The target is methenyltetrahydrofolate cyclohydrolase from Arthropoda.

Target sequence: MAAKVISGTEVARSIENDLRQQVSEMRRLSASFQPRMAIVQVGGREDSNVYIRMKLKAAENIGILAEHIKLPRDCTQPELLTKLAALNDSPLVHGIIVQMPVDSIHSMDAHLITDAVSPQKDIDGYNDHD

Starting minibinder: MRKITVSLFDDKKIKAISLRVEVEDGELTAEDARRAYEAARELVEEALANTSDEELRPRLFIILFVFGFELAALQ

Co-folded model of the target and the binder:
Amino acid sequence: MAAKVISGTEVARSIENDLRQQVSEMRRLSASFQPRMAIVQVGGREDSNVYIRMKLKAAENIGILAEHIKLPRDCTQPELLTKLAALNDSPLVHGIIVQMPVDSIHSMDAHLITDAVSPQKDIDGYNDHD
Amino acid sequence: MRKITVSLFDDKKIKAISLRVEVEDGELTAEDARRAYEAARELVEEALANTSDEELRPRLFIILFVFGFELAALQ
């Protein structure tokens, strides 16, 4: 086989195809297999919007349920923490991402927010676990 | 050959799982990303084979998906 220059787009497609096959196989083996993640966004920074849209599309292509939970710019820290607590408690949600940075007119403690995600649902390694 | 380390951290006390990639100096190339994903896929496959926890399986796929998505986004 001749040497081939691998592009970033080709890598992305390859990973997506592999995951699609794996999710499909798992679903064949268990009808209840339904990976679901929540992406929580406060506000609407345009760079975050683009990134989240790409992630949602990739999840759809793979067969993973991804919910985009949009909170307004006037969301307060207690309101965000209450939402995260509800997601932590949901038996249907297997992973939670809080899109950082939060875009709120209110001051928020980023460390407190990311630590509020249950370790069992922490995809990005937010929690500091000893 | 460039050294790439992919680790699956599984802290059973708090039930936390994460994937991490470390690369020697420089940025991840597309080839590095492919190798990292393949290594992560193997670690996840082994974890799936060794668990009967029905909730762990979808978690592992979510973790692998996000890991792969972020690898590709760096390209």

Every structure and binding outcome below is a prediction from modelled complexes, not a measurement.

## Design 1: Glu31Lys, Arg41Gln

Binder Glu31 grazes target Ile6, while binder Arg41 forms a salt bridge with target Asp18 and hydrogen-bonds to Gln22. The design is inferior by the score, so the starting binder remains the running best. Lys31 finds no steady partner, and neutral Gln41 cannot keep the salt bridge. Binder Tyr37 also loses target Asp18, suggesting a disrupted polar network.

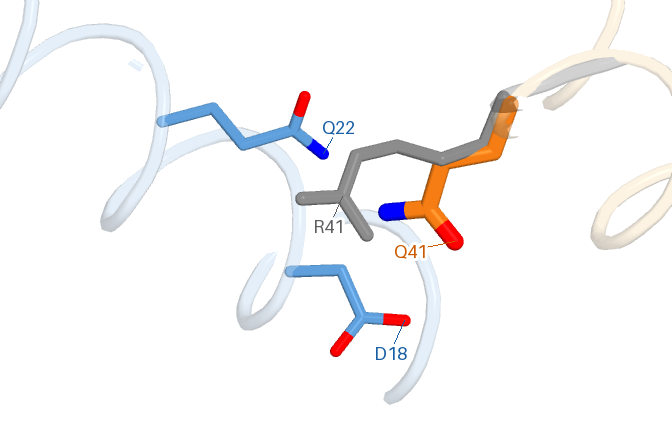
Arg41Gln beside target Asp18 and Gln22, with the old side chain gray, the new one orange and target residues blue. The close-ups each come from a single predicted structure, whose polar contacts are dashed; only those that persist from model to model count as bonds in the text.

## Design 2: Ile14Thr, Arg59Ser

Binder Ile14 rests on target Pro119, and binder Arg59 hydrogen-bonds to the backbone of target Gln120. The modelled interface deteriorates. Thr14 keeps its contact, but Ser59 only brushes target His94 and Gln120, probably being too short to reach that backbone.

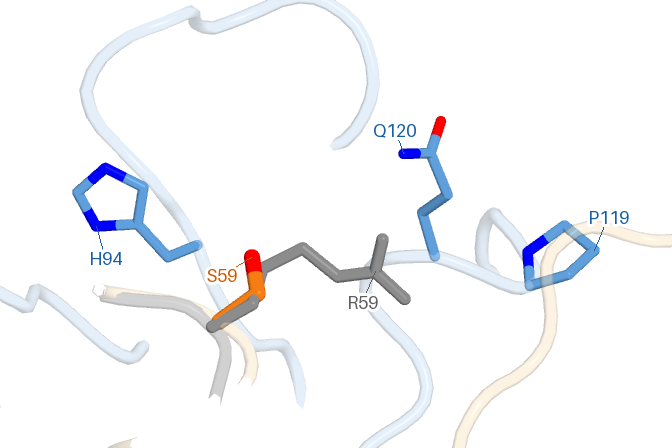
Arg59Ser with target His94, Pro119 and Gln120.

## Design 3: Lys15Phe, Ala16Ser, Phe65Leu

Binder Lys15 and Ala16 touch target Gln120 and Pro119, respectively. Binder Phe65 sits among target Leu19, Met37, Lys55, Ala58, Ala59, Ile62 and Ile64. This design is inferior to the running best by the score. The pose shifts, Phe15 and Ser16 make only faint contact, and Leu65 meets target Leu19, Val23 and Pro35. Leucine may fill the ring's pocket poorly.

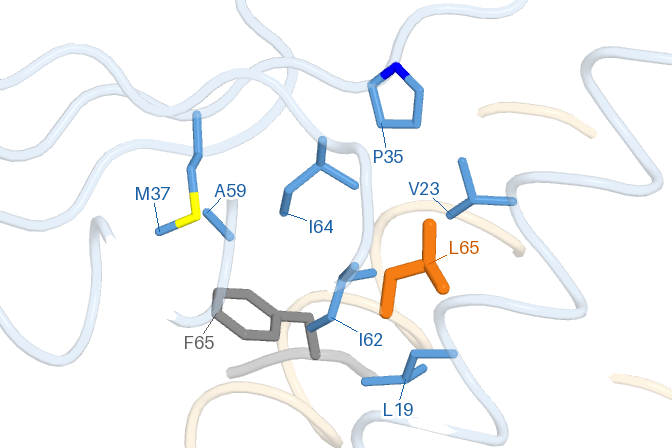
Phe65Leu with target Leu19, Val23, Pro35, Met37, Ile62 and Ile64.

## Design 4: Ile14Thr, Ile62Leu

Binder Ile14 contacts target Pro119, and binder Ile62, in the second helix, lies against target Pro35, Arg36, Met37, Ile64, His94 and Ile123. The modelled interface improves, and both mutations enter the running best. Thr14 makes only light contact. Leu62 keeps target Pro35, Met37, His94 and Ile123, while binder Phe61 gains target Leu19 and Ile62. Leucine's different branching may seat the helix better, though neither mutation is tested alone.

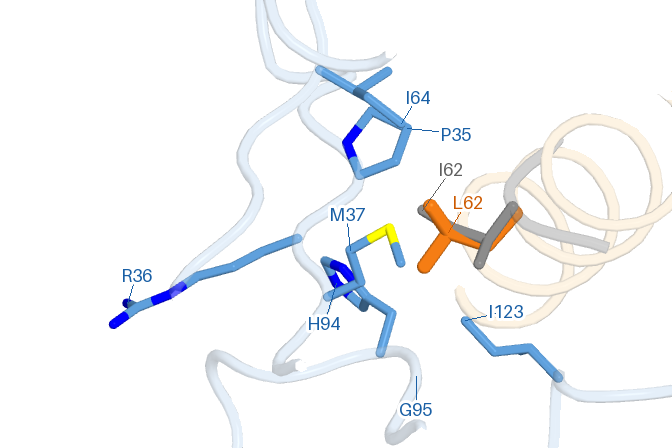
Ile62Leu with target Pro35, Arg36, Met37, Ile64, His94 and Ile123.

## Design 5: Ala30Pro, Arg34Leu, Glu54Leu

Binder Ala30 skims target Ile6, Ser7, Gly8 and Val11, binder Arg34 leans on Val11, and binder Glu54 has no steady partner. The score is essentially unchanged, and the running best stands. Pro30 meets target Ile6 and Ser7, Leu34 covers target Ile6 and Val11, and Leu54 stays unengaged. Extra packing at this edge seems to add little.

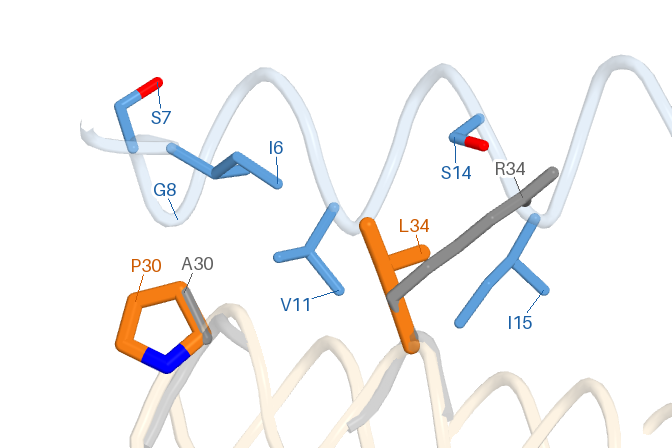
Ala30Pro and Arg34Leu with target Ile6, Ser7, Gly8 and Val11.

## Design 6: Ile63Tyr, Phe65Leu

Binder Ile63 touches target Ile123, and binder Phe65 fills its pocket between target Met37 and the helix bearing Lys55 and Ala58. The modelled interface deteriorates sharply. Tyr63 hydrogen-bonds to the backbone of target Pro119, a bond that binder Arg59 loses. Leu65 no longer reaches target Met37, Lys55, Ala58 or Ala59, so an underfilled pocket plausibly contributes.

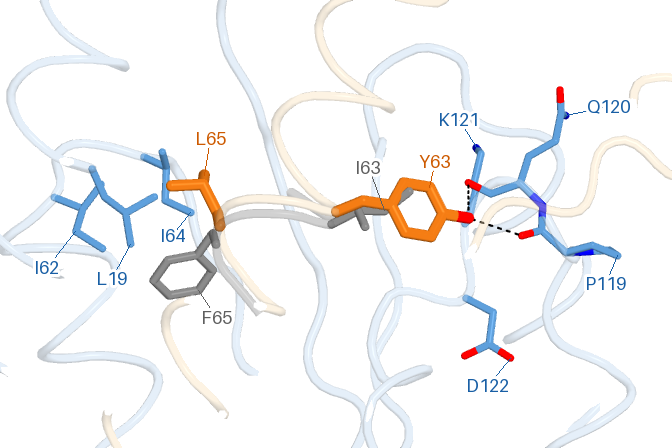
Phe65Leu and Ile63Tyr with target Leu19, Ile62, Ile64, Pro119 and Asp122.

## Design 7: Ala33Thr, Phe61Asn, Phe65Ala

Binder Ala33 grazes target Val11. Binder Phe61 covers target Leu19, Val23, Phe33, Pro35, Ile62 and Ile64, next to the pocket holding binder Phe65. By the score, the result is far inferior. Thr33 settles against target Val11, but Asn61 touches only target Phe33, and Ala65 only target Leu19. Removing both rings likely strips the interface of its hydrophobic centre.

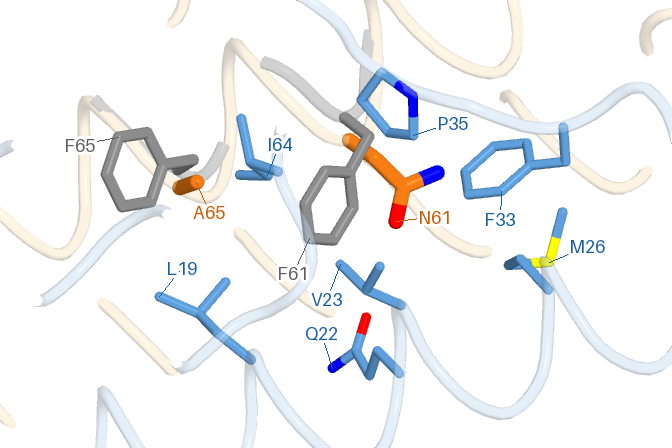
Phe61Asn and Phe65Ala with target Leu19, Val23, Phe33, Pro35 and Ile64.

## Design 8: Arg34Tyr, Tyr37Asn, Leu64Tyr

Binder Arg34 contacts target Val11, and binder Leu64 contacts target Leu19. Binder Tyr37 lies along target Ile15, Asp18 and Leu19, hydrogen-bonding to Asp18. The modelled interface deteriorates. Tyr34 moves to target Ile6 and Ser14, and Asn37 retains only target Ile15. Tyr64 takes over the bond to target Asp18, but perhaps cannot replace the packing of Tyr37.

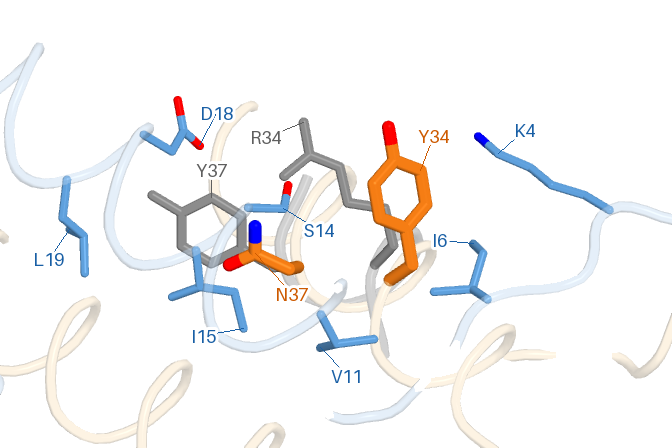
Arg34Tyr and Tyr37Asn with target Ile6, Val11, Ser14, Ile15, Asp18 and Leu19.

## Design 9: Ala16Thr, Phe61Glu, Ile63Val

Binder Ala16 brushes target Pro119, binder Phe61 occupies the nonpolar patch around target Val23 and Phe33, and binder Ile63 meets target Ile123. The design is far inferior by the score. The model cannot place the binder reliably, so no new contacts can be read. Burying a charged glutamate is a likely cost, though the other mutations may contribute.

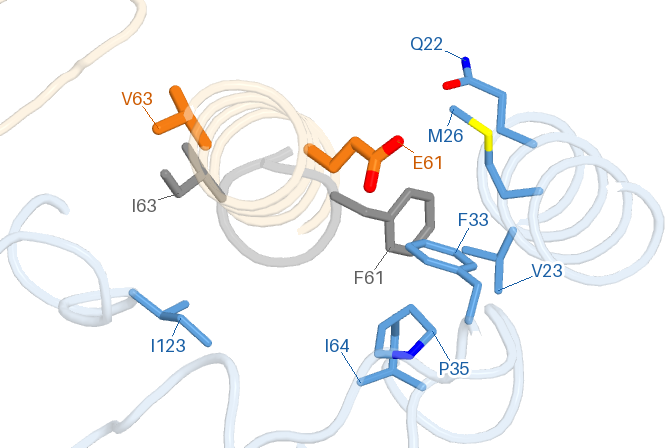
Phe61Glu and Ile63Val with target Val23, Phe33, Pro35, Ile64 and Ile123.

## Design 10: Ala16Val, Leu64Ile

Binder Ala16 lightly touches target Pro119, and binder Leu64 rests on target Leu19. The modelled interface holds about level, leaving the running best in place. Val16 has no lasting contact, while Ile64 keeps target Leu19, as suits a similar aliphatic residue. The pose shifts and binder Arg59 loses its backbone bonds to the target, so those bonds may be dispensable in some poses.

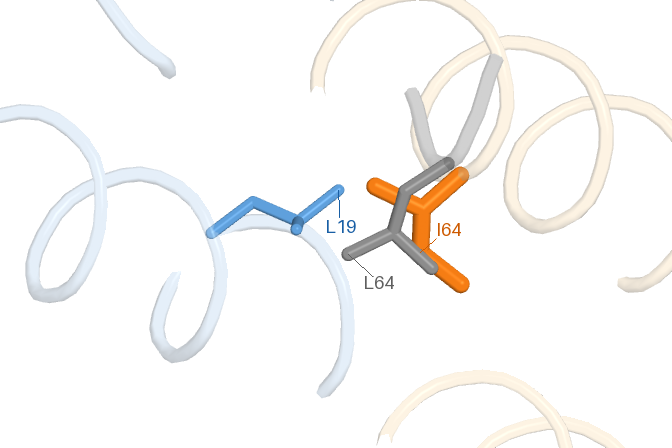
Leu64Ile with target Leu19.

## Design 11: Arg59Ile, Phe65His

Binder Arg59 hydrogen-bonds to the backbone of target Pro119 and Gln120, and binder Phe65 sits in its pocket by target Met37. The modelled interface deteriorates severely, and no dependable pose emerges. Isoleucine's side chain cannot donate hydrogen bonds, and histidine is smaller and more polar than phenylalanine. Either could be responsible.

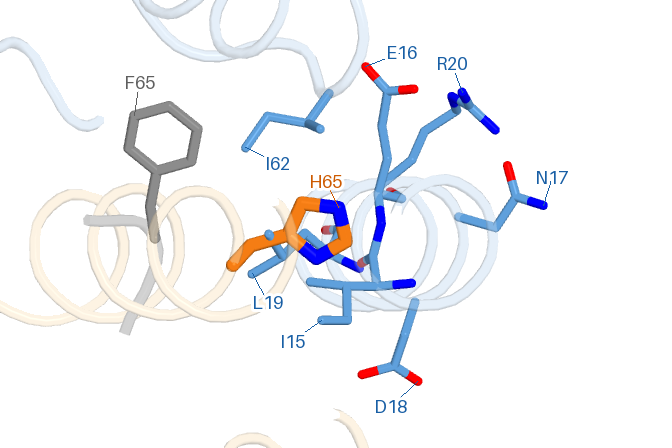
Phe65His, with the variant laid onto the earlier design's pose, shown with target Ile15, Asp18, Leu19 and Ile62.

## Design 12: Ala30Pro, Arg34Leu, Arg41Lys

Binder Ala30 and Arg34 lie near target Val11, and binder Arg41 pairs with target Asp18. By the score, this design roughly ties the running best and does not replace it. Pro30 and Leu34 both reach target Ile6, and binder Tyr37 gains a hydrogen bond to target Gln22. Lys41 preserves the salt bridge, suggesting that either positive side chain serves.

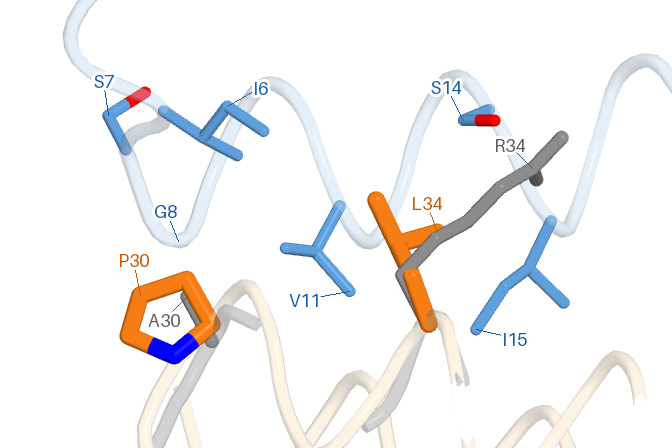
Ala30Pro and Arg34Leu with target Ile6, Ser7, Val11 and Ile15.

## Design 13: Lys15Leu, Leu64Trp, Phe69Ser

Binder Lys15 touches target Gln120, and binder Leu64 touches target Leu19. Binder Phe69 lies across target Tyr51, Met54, Lys55 and Ala58. The combination is inferior by the score. Leu15 keeps its contact and Trp64 adds target Gln22, but Ser69 merely grazes target Lys55. Uncovering that helix face is the likeliest cost.

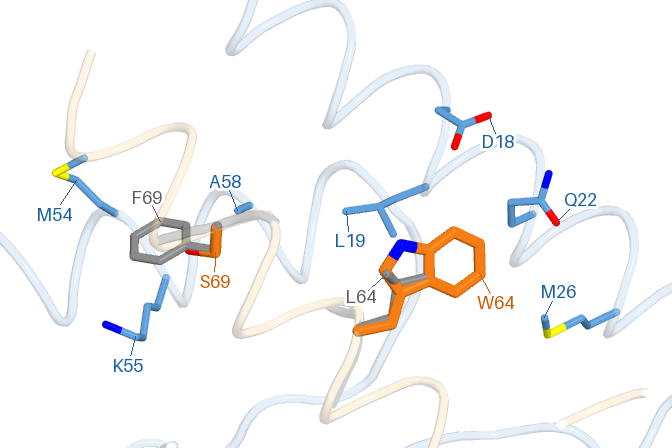
Phe69Ser and Leu64Trp with target Leu19, Gln22, Met54, Lys55 and Ala58.

## Design 14: Phe61Tyr, Leu62Met, Phe65Trp

Binder Phe61, Leu62 and Phe65 together cover the hydrophobic surface around target Pro35, Met37 and Ile64. The modelled interface deteriorates greatly. Tyr61 touches only target Met26, and Met62 loses target Met37. Trp65 leaves the pocket for the area around target Leu19, Val23 and Pro35, much of it formerly under Phe61. The larger rings apparently do not fit the original arrangement.

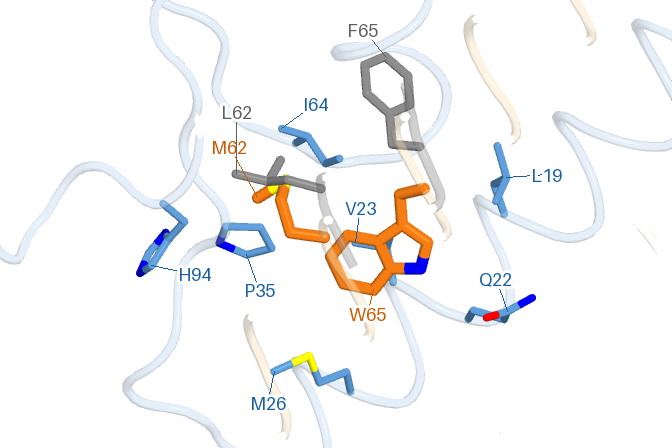
Phe65Trp and Leu62Met with target Leu19, Val23, Met26, Pro35, Ile64 and His94.

## Design 15: Arg41Lys, Glu45Gln, Phe61Arg

Binder Arg41 pairs with target Asp18, binder Glu45 skims target Gln22, and binder Phe61 covers its nonpolar patch. The score marks this design as inferior. Lys41 keeps the salt bridge and Gln45 has no steady contact. Arg61 reaches only target Met26, so exchanging the buried ring for a charge probably explains the decline.

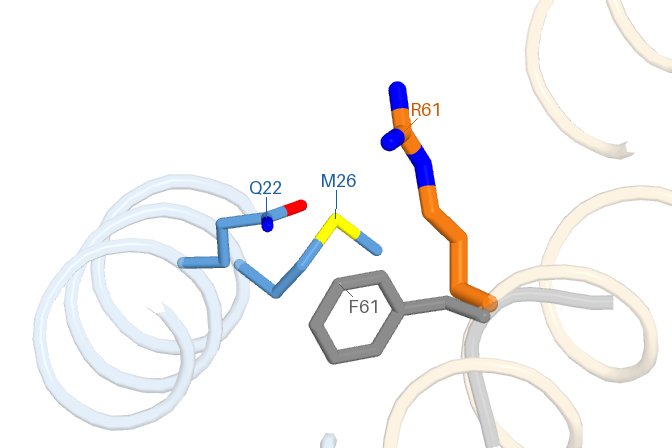
Phe61Arg, with the old binder laid onto the new pose, shown with target Gln22 and Met26.

## Design 16: Arg34Leu, Arg41Lys, Val66Asn

Binder Arg34 contacts target Val11, binder Arg41 pairs with target Asp18, and binder Val66 rests on target Ile123. The design is superior by the score and becomes the running best with all three mutations. Leu34 and Lys41 keep the old contacts. Asn66 hydrogen-bonds to target Lys55, Asp124 and the backbone of Ile123, partners that valine's side chain cannot satisfy. Since the other two mutations appear in the level Design 12, Asn66 is the likeliest source of the gain, though it is not tested alone.

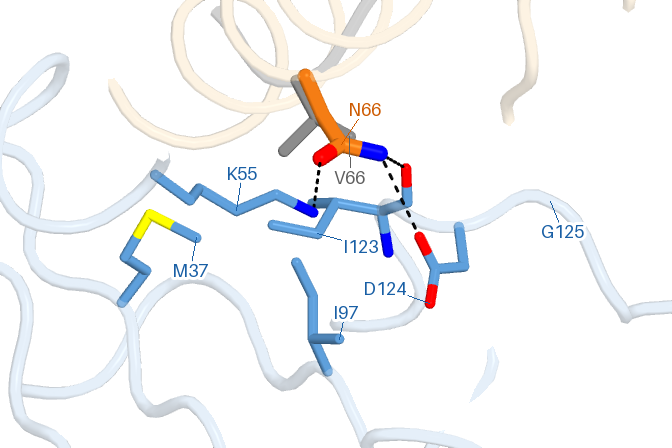
Val66Asn with target Lys55, Ile123 and Asp124.

## Design 17: Arg20Pro, Ile63Val

Binder Arg20, in the second strand, has no steady target contact, while binder Ile63 touches target Ile123. The modelled interface deteriorates steeply. Pro20 stays unengaged and Val63 keeps its contact, but binder Lys15 loses target Gln120, and binder Arg59 its backbone bonds. The mutated residues' own contacts do not explain this. Proline may distort the strand, or the smaller valine may loosen packing.

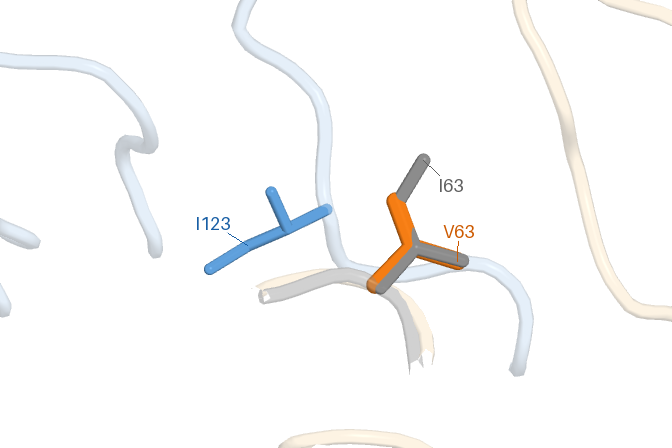
Ile63Val with target Ile123.

## What the predictions favor

Design 16 is the overall best and is far superior to the start by the score. It carries Ile14Thr, Arg34Leu, Arg41Lys, Ile62Leu and Val66Asn.

Final minibinder: MRKITVSLFDDKKTKAISLRVEVEDGELTAEDALRAYEAAKELVEEALANTSDEELRPRLFLILFNFGFELAALQ

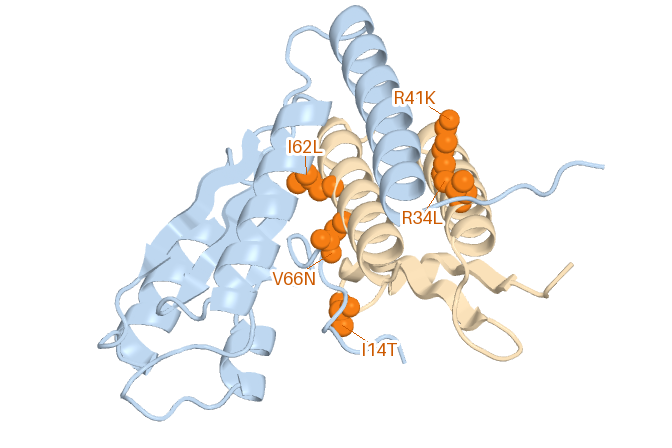
The final complex, with the target pale blue, the binder pale orange and side chains that differ from the start as orange spheres.

The predictions favor a hydrophobic face on the binder's second helix: Phe61 over target Val23 and Phe33, Leu62 against target Pro35 and Met37, Phe65 between target Met37 and Ala58, and Phe69 along target Tyr51 and Met54. Around that face, they favor binder Asn66 for target Lys55 and Asp124, and binder Arg59 for the backbone of target Pro119 and Gln120. On the first helix, binder Tyr37 and a positive residue at 41 suit target Asp18.

Binder positions 30 and 34 tolerate proline and leucine, respectively, and 64 accepts isoleucine. Every design replacing binder Phe61 or Phe65 is inferior by the score, whether the substitute is smaller, larger or charged, although each carries other mutations too. With the same caveat, the predictions argue against short polar residues at binder positions 37, 59 and 69, losing the charge at 41, shrinking Ile63 to valine, and placing proline in the second strand.